User: The target is a peroxiredoxin from Pseudomonadota.

Target sequence: MPGVRGLTIVVASTDAERFGSACTLASAHAALGGRTRLYLHDAAVRVLTAEHRLLATAQELGVAVIACQTGLAAQGVALPAGTEGGGMVSLLADLGDDRLIVV

Starting nanobody, numbered sequentially: QVQLQESGGGLVQAGGSLRLSCAASGTTSGIVLTGWYRQAPGKEREFVATISRGGIAYYADSVKGRFTISRDNAKNTVYLQMNSLKPEDTAVYYCAVIYNGVYRTHYWGQGTQVTVSS

Structure prediction before any mutation:
Amino acid sequence: MPGVRGLTIVVASTDAERFGSACTLASAHAALGGRTRLYLHDAAVRVLTAEHRLLATAQELGVAVIACQTGLAAQGVALPAGTEGGGMVSLLADLGDDRLIVV
Amino acid sequence: QVQLQESGGGLVQAGGSLRLSCAASGTTSGIVLTGWYRQAPGKEREFVATISRGGIAYYADSVKGRFTISRDNAKNTVYLQMNSLKPEDTAVYYCAVIYNGVYRTHYWGQGTQVTVSS
């Protein structure tokens, strides 16, 4: 059976509206049953320091949230439960046939 | 393993209603989404509706406002209430569950036929 291709979204900015859009896209893709990863690059990991409604929705739908380990260290952000630490090399090594976008 | 039992399909006149049920048993604790897909003869399987463990629901545009997905956590059962049925809703309806994780493992029911006569 044809399936929905995976989607990997790199969050490369700290802009709140762009982040909200990334979460909305991730949630929609996950709702269609697709593998969905949201990678928080560098300073974008700071979204993990407070509750974010759209991020919580994405996580409930099974979106994998991956935080840049270098970013976590630089920003002094602890990795929350339910979030993975990672890096760009490992993200791309596991990409497979996913669509990749940068927001 | 999870086992899915679909029920509630049948023959109904246009404008009528049906309620589909998908009862899950076995290993259900990791399910993040339960949803309904349909496949009409000669067509690809298409998304209908899905609901998260916490009750967040999404619908295909073609059914929005007519179909309602809901869940009963005590019974591990997801329902699809289908109102204002049209002949183009005729299809085999499949329940599917999706487990959390990078690979998002999918399990499918055997399907239940819905036939809407004009």

Advisor: Every structure and binding outcome here is a computational prediction, and none comes from an assay.

User: What happens with asparagine in place of the nanobody's Thr50 and aspartate in place of its Asn100?

Advisor: Predicted affinity falls sharply, so the starting design remains the incumbent, the best so far. Thr50, in the CDR2 binding loop, rests against the target's Ala31, while Asn100, in CDR3, only grazes the target's Gly62. The variant has no reliable placement. Extra polarity beside Ala31 or the new negative charge could be responsible.

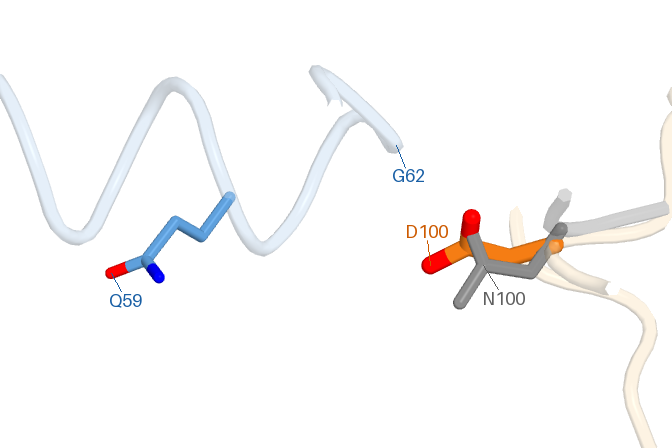
Aspartate in place of Asn100, overlaid on the earlier pose near Gln59 and Gly62, with the old side chain gray, the new one orange and target residues blue. These views use one predicted model apiece and draw its polar contacts as dashes; the text counts only contacts that most of the models share.

User: What about phenylalanine in place of Ser29, leucine in place of Tyr99 and phenylalanine in place of His106?

Advisor: Predicted binding is essentially unchanged, and the incumbent stays. Positions 29 and 99 make no lasting contact before or after. In CDR3, Phe106 lies against the target's Gly33 as histidine does, but cannot form histidine's hydrogen bond to that backbone, which suggests the bond is dispensable.

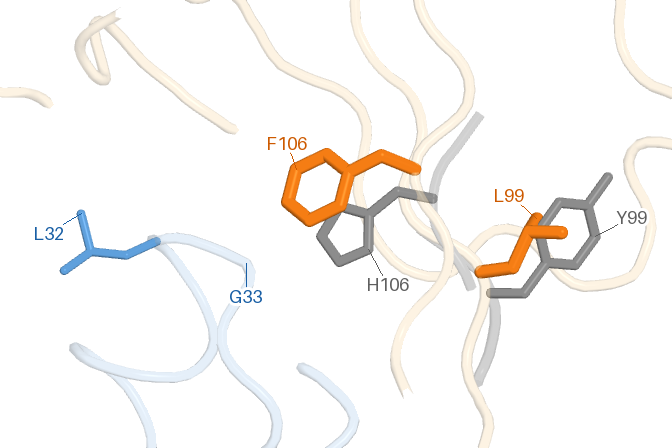
Phenylalanine in place of His106 and leucine in place of Tyr99, with target Leu32 and Gly33.

User: And leucine in place of Tyr58?

Advisor: This variant is a far poorer predicted binder. Tyr58, in CDR2, covers the target's Ala31 and Leu61, two nonpolar helix residues. Leucine is also nonpolar, yet the model finds no dependable arrangement, so hydrophobicity alone seems insufficient here.

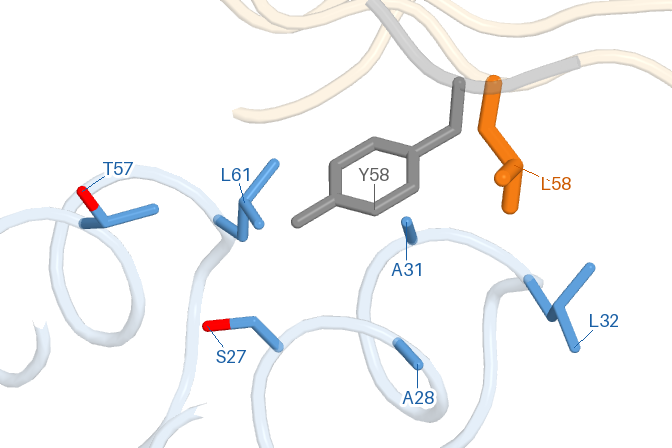
Leucine in place of Tyr58, with target Ser27, Ala31, Leu32 and Leu61.

User: How does serine in place of Val32 fare, together with arginine in place of His106?

Advisor: It ranks higher and becomes the incumbent, carrying both changes forward. Arg106 hydrogen-bonds to the backbone of the target's Leu32, where histidine bonds to Gly33, and the nanobody's Arg104 picks up a bond to Gly33. In CDR1, Ser32 only brushes the target, much like valine. The rearranged backbone bonds may explain the gain, though neither change is isolated.

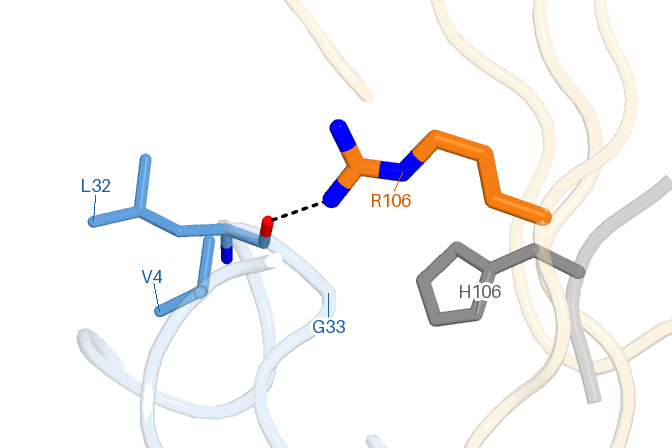
Arginine in place of His106, with target Val4, Leu32 and Gly33.

User: What does arginine in place of Ser52 do?

Advisor: Predicted binding is much weaker. Ser52, in CDR2, sits against the target's Glu60 and hydrogen-bonds to it. Arginine could in principle pair with glutamate, but the variant does not settle on the target. The space probably suits only a short side chain.

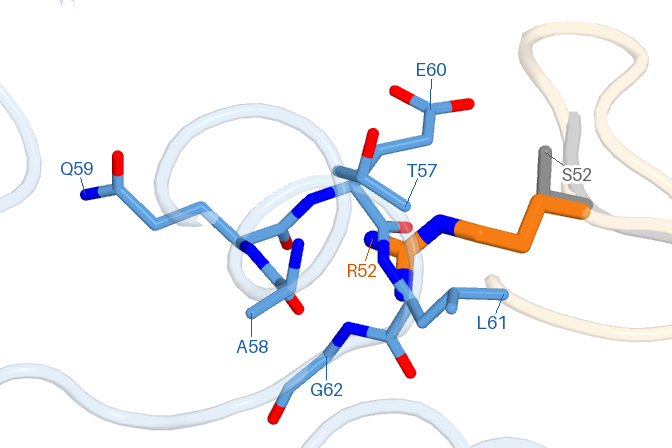
Arginine in place of Ser52, overlaid on the earlier pose by target Thr57, Glu60 and Leu61.

User: And threonine in place of Arg104?

Advisor: By the model, it is far less likely to bind, and its position is uncertain. Arg104 reaches from CDR3 to hydrogen-bond with the backbone of the target's Ala30, Gly33, Gly34 and Leu61. Arginine's tip can donate to several carbonyl oxygens at once, and threonine presumably lacks the reach and the donors to replace it.

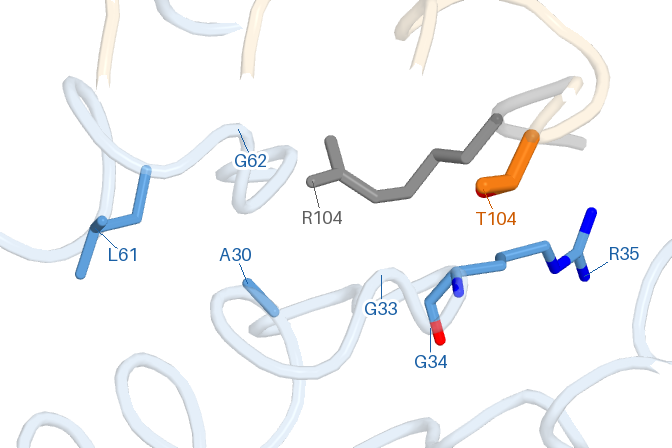
Threonine in place of Arg104, overlaid on the earlier pose by target Ala30, Gly33, Gly34 and Leu61.

User: What about tryptophan in place of Tyr103 with asparagine in place of Arg106?

Advisor: The pair ranks far lower, without a trustworthy complex. Tyr103 has no persistent target contact, whereas Arg106 bonds to the backbone of the target's Leu32. The shorter asparagine may miss that bond, or the bulkier tryptophan may disturb CDR3.

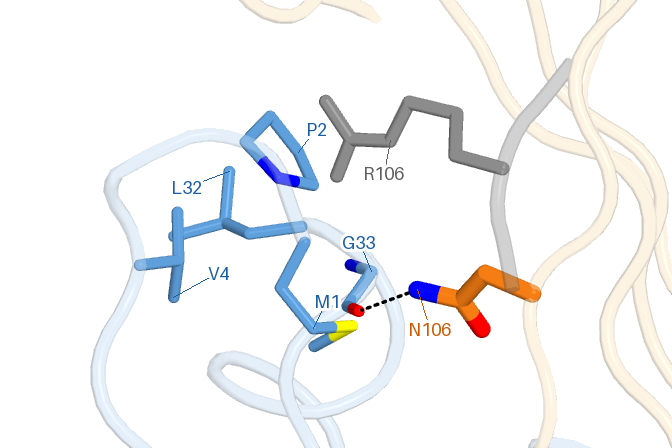
Asparagine in place of Arg106, with target Met1, Val4, Leu32 and Gly33.

User: How about valine in place of Arg104?

Advisor: Predicted affinity drops steeply, and no clear docking emerges. Valine's side chain cannot hydrogen-bond at all, so it has no substitute for arginine's links to the target backbone.

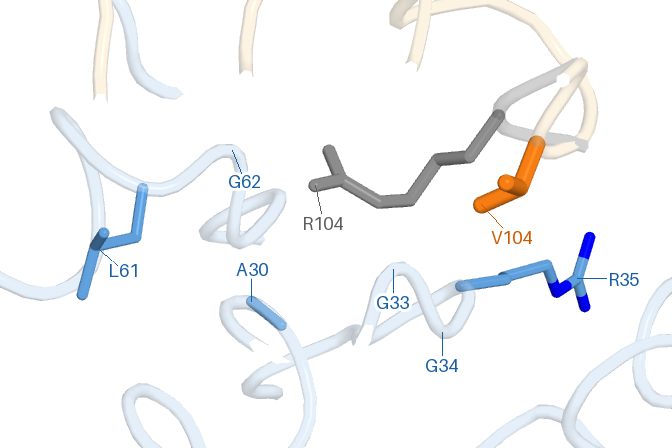
Valine in place of Arg104, overlaid on the earlier pose by target Ala30, Gly33, Gly34 and Leu61.

User: And arginine in place of Tyr58, with serine in place of Arg104?

Advisor: This is a much poorer predicted binder, with no settled fit. In the incumbent, Tyr58 lies against the target's Ser27, Ala31 and Leu61. Arginine would bring a charge to that mostly nonpolar patch, while serine is probably too short for Arg104's bonds. Either could account for the loss.

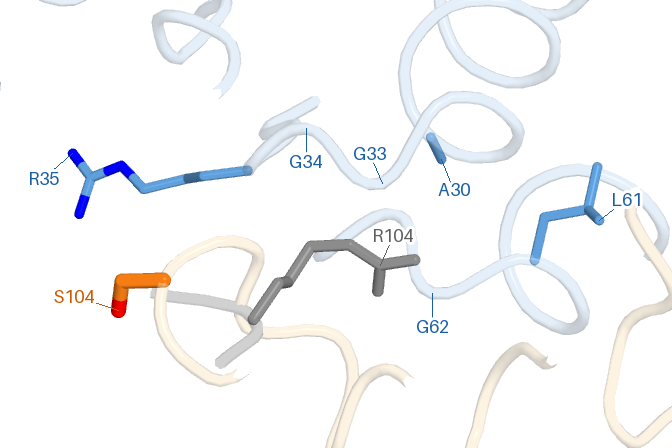
Serine in place of Arg104, overlaid on the earlier pose by target Ala30, Gly33, Gly34 and Leu61.

User: What of isoleucine in place of the nanobody's Leu33, with tyrosine in place of Arg104?

Advisor: The variant ranks well below the incumbent and cannot be placed reliably. Leu33, in CDR1, touches the target's Ala31, and isoleucine branches differently there. Tyrosine is long but offers just one hydroxyl for arginine's several donors, which may be enough to explain the result.

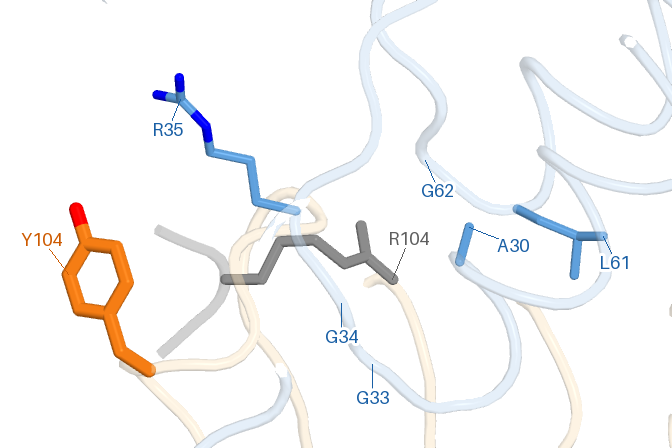
Tyrosine in place of Arg104, overlaid on the earlier pose by target Ala30, Gly33, Gly34 and Leu61.

User: Suppose alanine goes in place of Thr50, and lysine in place of both Ile98 and Arg106?

Advisor: Predicted binding weakens greatly, leaving the geometry unresolved. Three contacts are at stake: Thr50 with the target's Ala31, Ile98 of CDR3 with Gly33, and Arg106 with the Leu32 backbone. Burying a charge at 98 could be costly, but the changes cannot be separated.

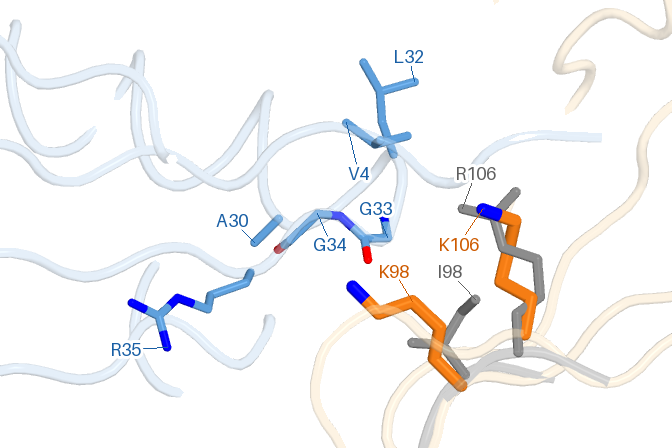
Lysines in place of Ile98 and Arg106, overlaid on the earlier pose by target Leu32, Gly33 and Gly34.

User: What about valine in place of Ser32, phenylalanine in place of Leu33 and histidine in place of Val102?

Advisor: The model makes this variant much less likely to bind and gives it no firm position. Ser32 and Val102 only skim the target, at Leu61 and Gly62 and at Arg35 respectively. Valine at 32 is tolerated in the starting design, so one plausible cause is a ring crowding the spot where Leu33 meets the target's Ala31.

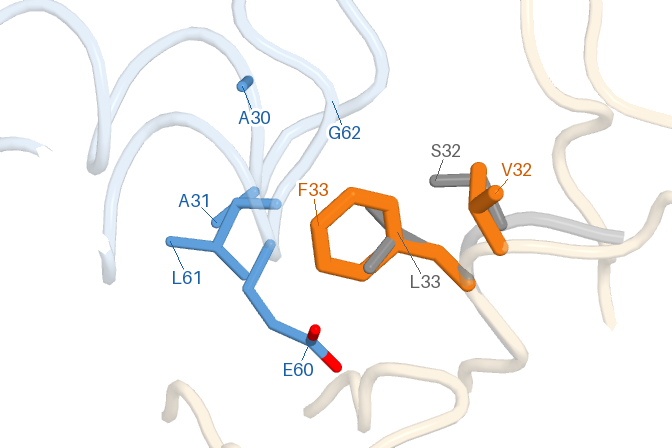
Phenylalanine in place of Leu33 and valine in place of Ser32, overlaid on the earlier pose by target Ala31, Glu60 and Leu61.

User: And valine in place of Tyr58?

Advisor: Predicted affinity rises, and this variant becomes the incumbent. Val58 keeps the contacts with the target's Ala31 and Leu61 and gives up the one with Ser27, so the aromatic ring appears unnecessary. The contacts do not explain why valine helps and leucine hurts. Shape may matter, but the leucine variant also lacks Ser32 and Arg106.

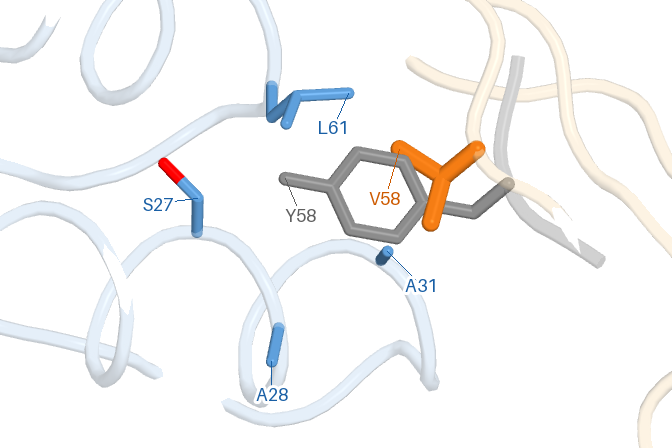
Valine in place of Tyr58, with target Ser27, Ala28, Ala31 and Leu61.

User: How does tryptophan in place of Leu33 do?

Advisor: It is a far poorer predicted binder. The nanobody's Leu33 now nestles against both Ala31 and Leu61 of the target. With tryptophan no convincing complex forms, which suggests too little room for a large ring.

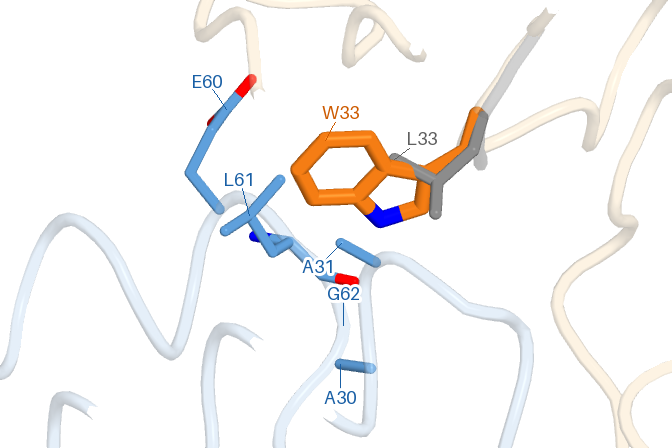
Tryptophan in place of Leu33, overlaid on the earlier pose by target Ala30, Ala31 and Leu61.

User: What about threonine in place of Leu33, glutamine in place of Arg104 and phenylalanine in place of Arg106?

Advisor: Together they rank far lower, with no dependable placement. Threonine offers less nonpolar surface to the target's Ala31 and Leu61, glutamine has fewer donors than arginine, and phenylalanine's ring cannot hydrogen-bond to the Leu32 backbone. Any of these might contribute.

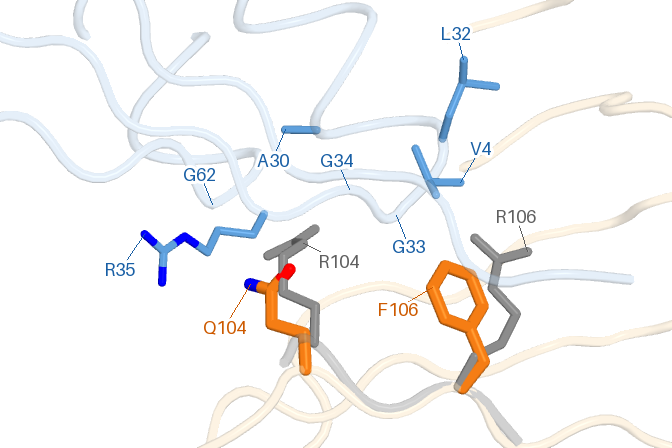
Glutamine in place of Arg104 and phenylalanine in place of Arg106, overlaid on the earlier pose by target Ala30, Leu32, Gly33 and Gly34.

User: And glutamine in place of Arg104 alone?

Advisor: Predicted binding is again much weaker, and the docking uncertain. Even a fairly long polar side chain fails to replace the bonds to the target's Ala30, Gly33, Gly34 and Leu61. The site seems to need arginine's reach, charge or multiple donors.

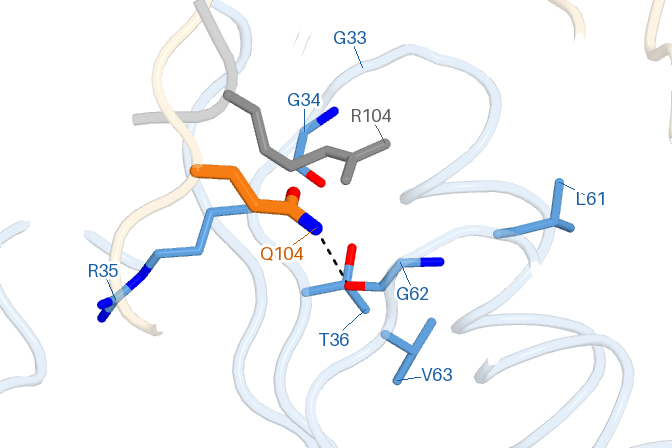
Glutamine in place of Arg104, with target Gly33, Gly34, Arg35 and Leu61.

User: What happens with arginine in place of Ser52 and isoleucine in place of Arg104?

Advisor: Predicted affinity falls a long way, and the nanobody finds no definite position. Arginine at 52, beside the target's Glu60, is already unfavorable alone, and isoleucine's side chain can make none of Arg104's hydrogen bonds.

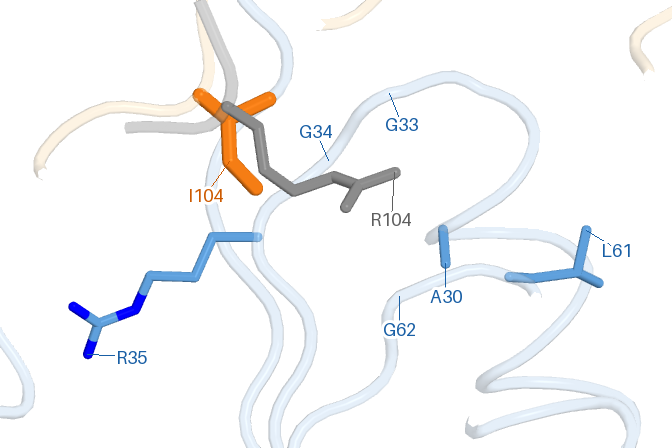
Isoleucine in place of Arg104, overlaid on the earlier pose by target Ala30, Gly33, Gly34 and Leu61.

User: How about phenylalanine in place of Thr50, tyrosine in place of Ser52 and threonine in place of Arg106?

Advisor: This variant is far less likely to bind, by the model, and its arrangement is unclear. Two rings replace small residues lying against the target's Ala31 and Glu60, so crowding is plausible. Threonine may also fall short of the target's Leu32 backbone.

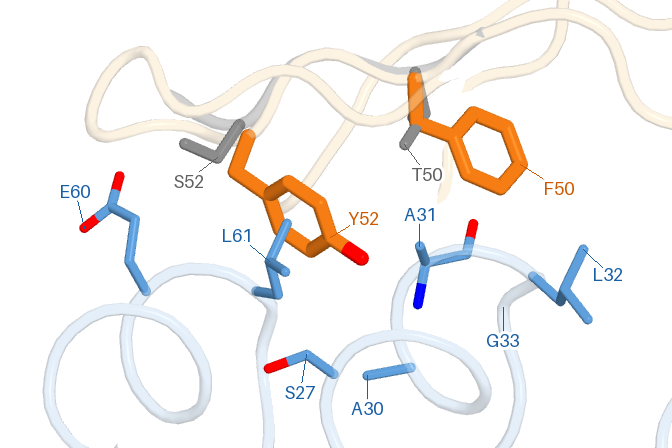
Tyrosine in place of Ser52 and phenylalanine in place of Thr50, overlaid on the earlier pose by target Ala31, Leu32 and Glu60.

User: And asparagine in place of Ser32, serine in place of Asn100 and proline in place of Val102?

Advisor: Predicted binding is stronger, and all three changes are kept. Where Ser32 only grazes the target's Leu61, Asn32 hydrogen-bonds to the Glu60 backbone. Position 100 has no steady contact either way, and Pro102 brushes the target's Arg35 as valine does. The new bond is an appealing explanation, but proline could also stiffen CDR3, and no variant separates these effects.

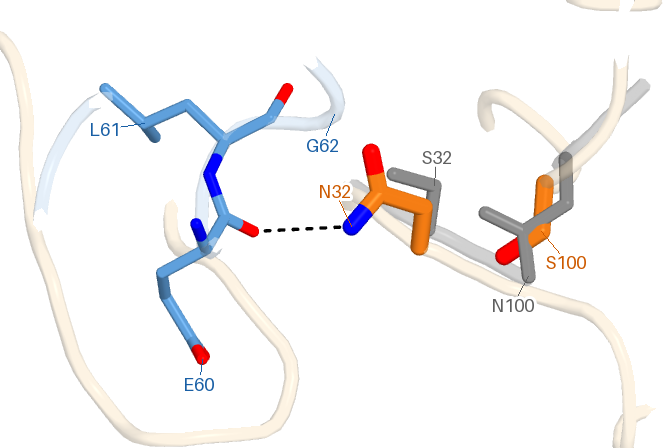
Asparagine in place of Ser32 and serine in place of Asn100, with target Glu60, Leu61 and Gly62.

User: Which design is best overall?

Advisor: This last variant, with Asn32, Val58, Ser100, Pro102 and Arg106. It ranks far higher than the start, although its predicted interface is only moderately confident.

Final sequence: QVQLQESGGGLVQAGGSLRLSCAASGTTSGINLTGWYRQAPGKEREFVATISRGGIAVYADSVKGRFTISRDNAKNTVYLQMNSLKPEDTAVYYCAVIYSGPYRTRYWGQGTQVTVSS

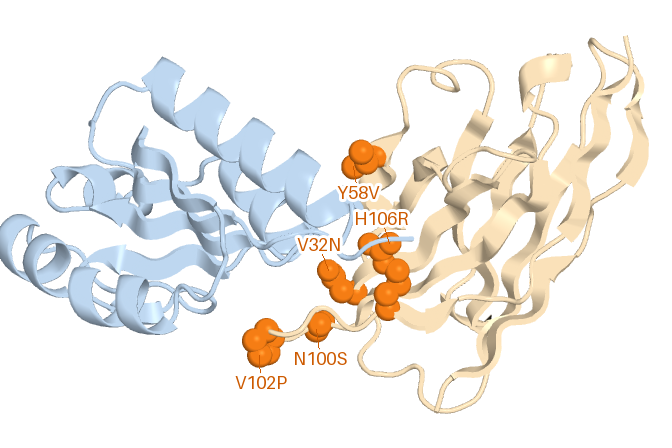
The whole final complex, with the target pale blue, the nanobody pale orange and side chains that differ from the start as orange spheres.

User: What does this target want from a binder?

Advisor: The predictions favor hydrogen bonds to its exposed backbone around a snug nonpolar patch. The clearest preference is for the nanobody's Arg104, which finally bonds to the target's Ala30 and Leu61; every variant replacing it ranks far lower. Arg106 bonds to the target's Leu32 backbone and Asn32 to its Glu60 backbone, though each arrives alongside other changes.

Over the target's Ala31 and Leu61, the predictions favor modestly sized side chains of the right shape: Leu33, Val58 and Thr50. Beside Glu60 they favor the small, hydrogen-bonding Ser52. The nanobody's Gly54, Ile56, Ile98 and the framework residues against the target's Met1 and Leu32 also take part, but are not tested individually.

They argue against a large ring at 33, arginine at 52, leucine at 58 and, less certainly, bulk at 50 or charge at 98. Above all, they favor keeping arginine at 104.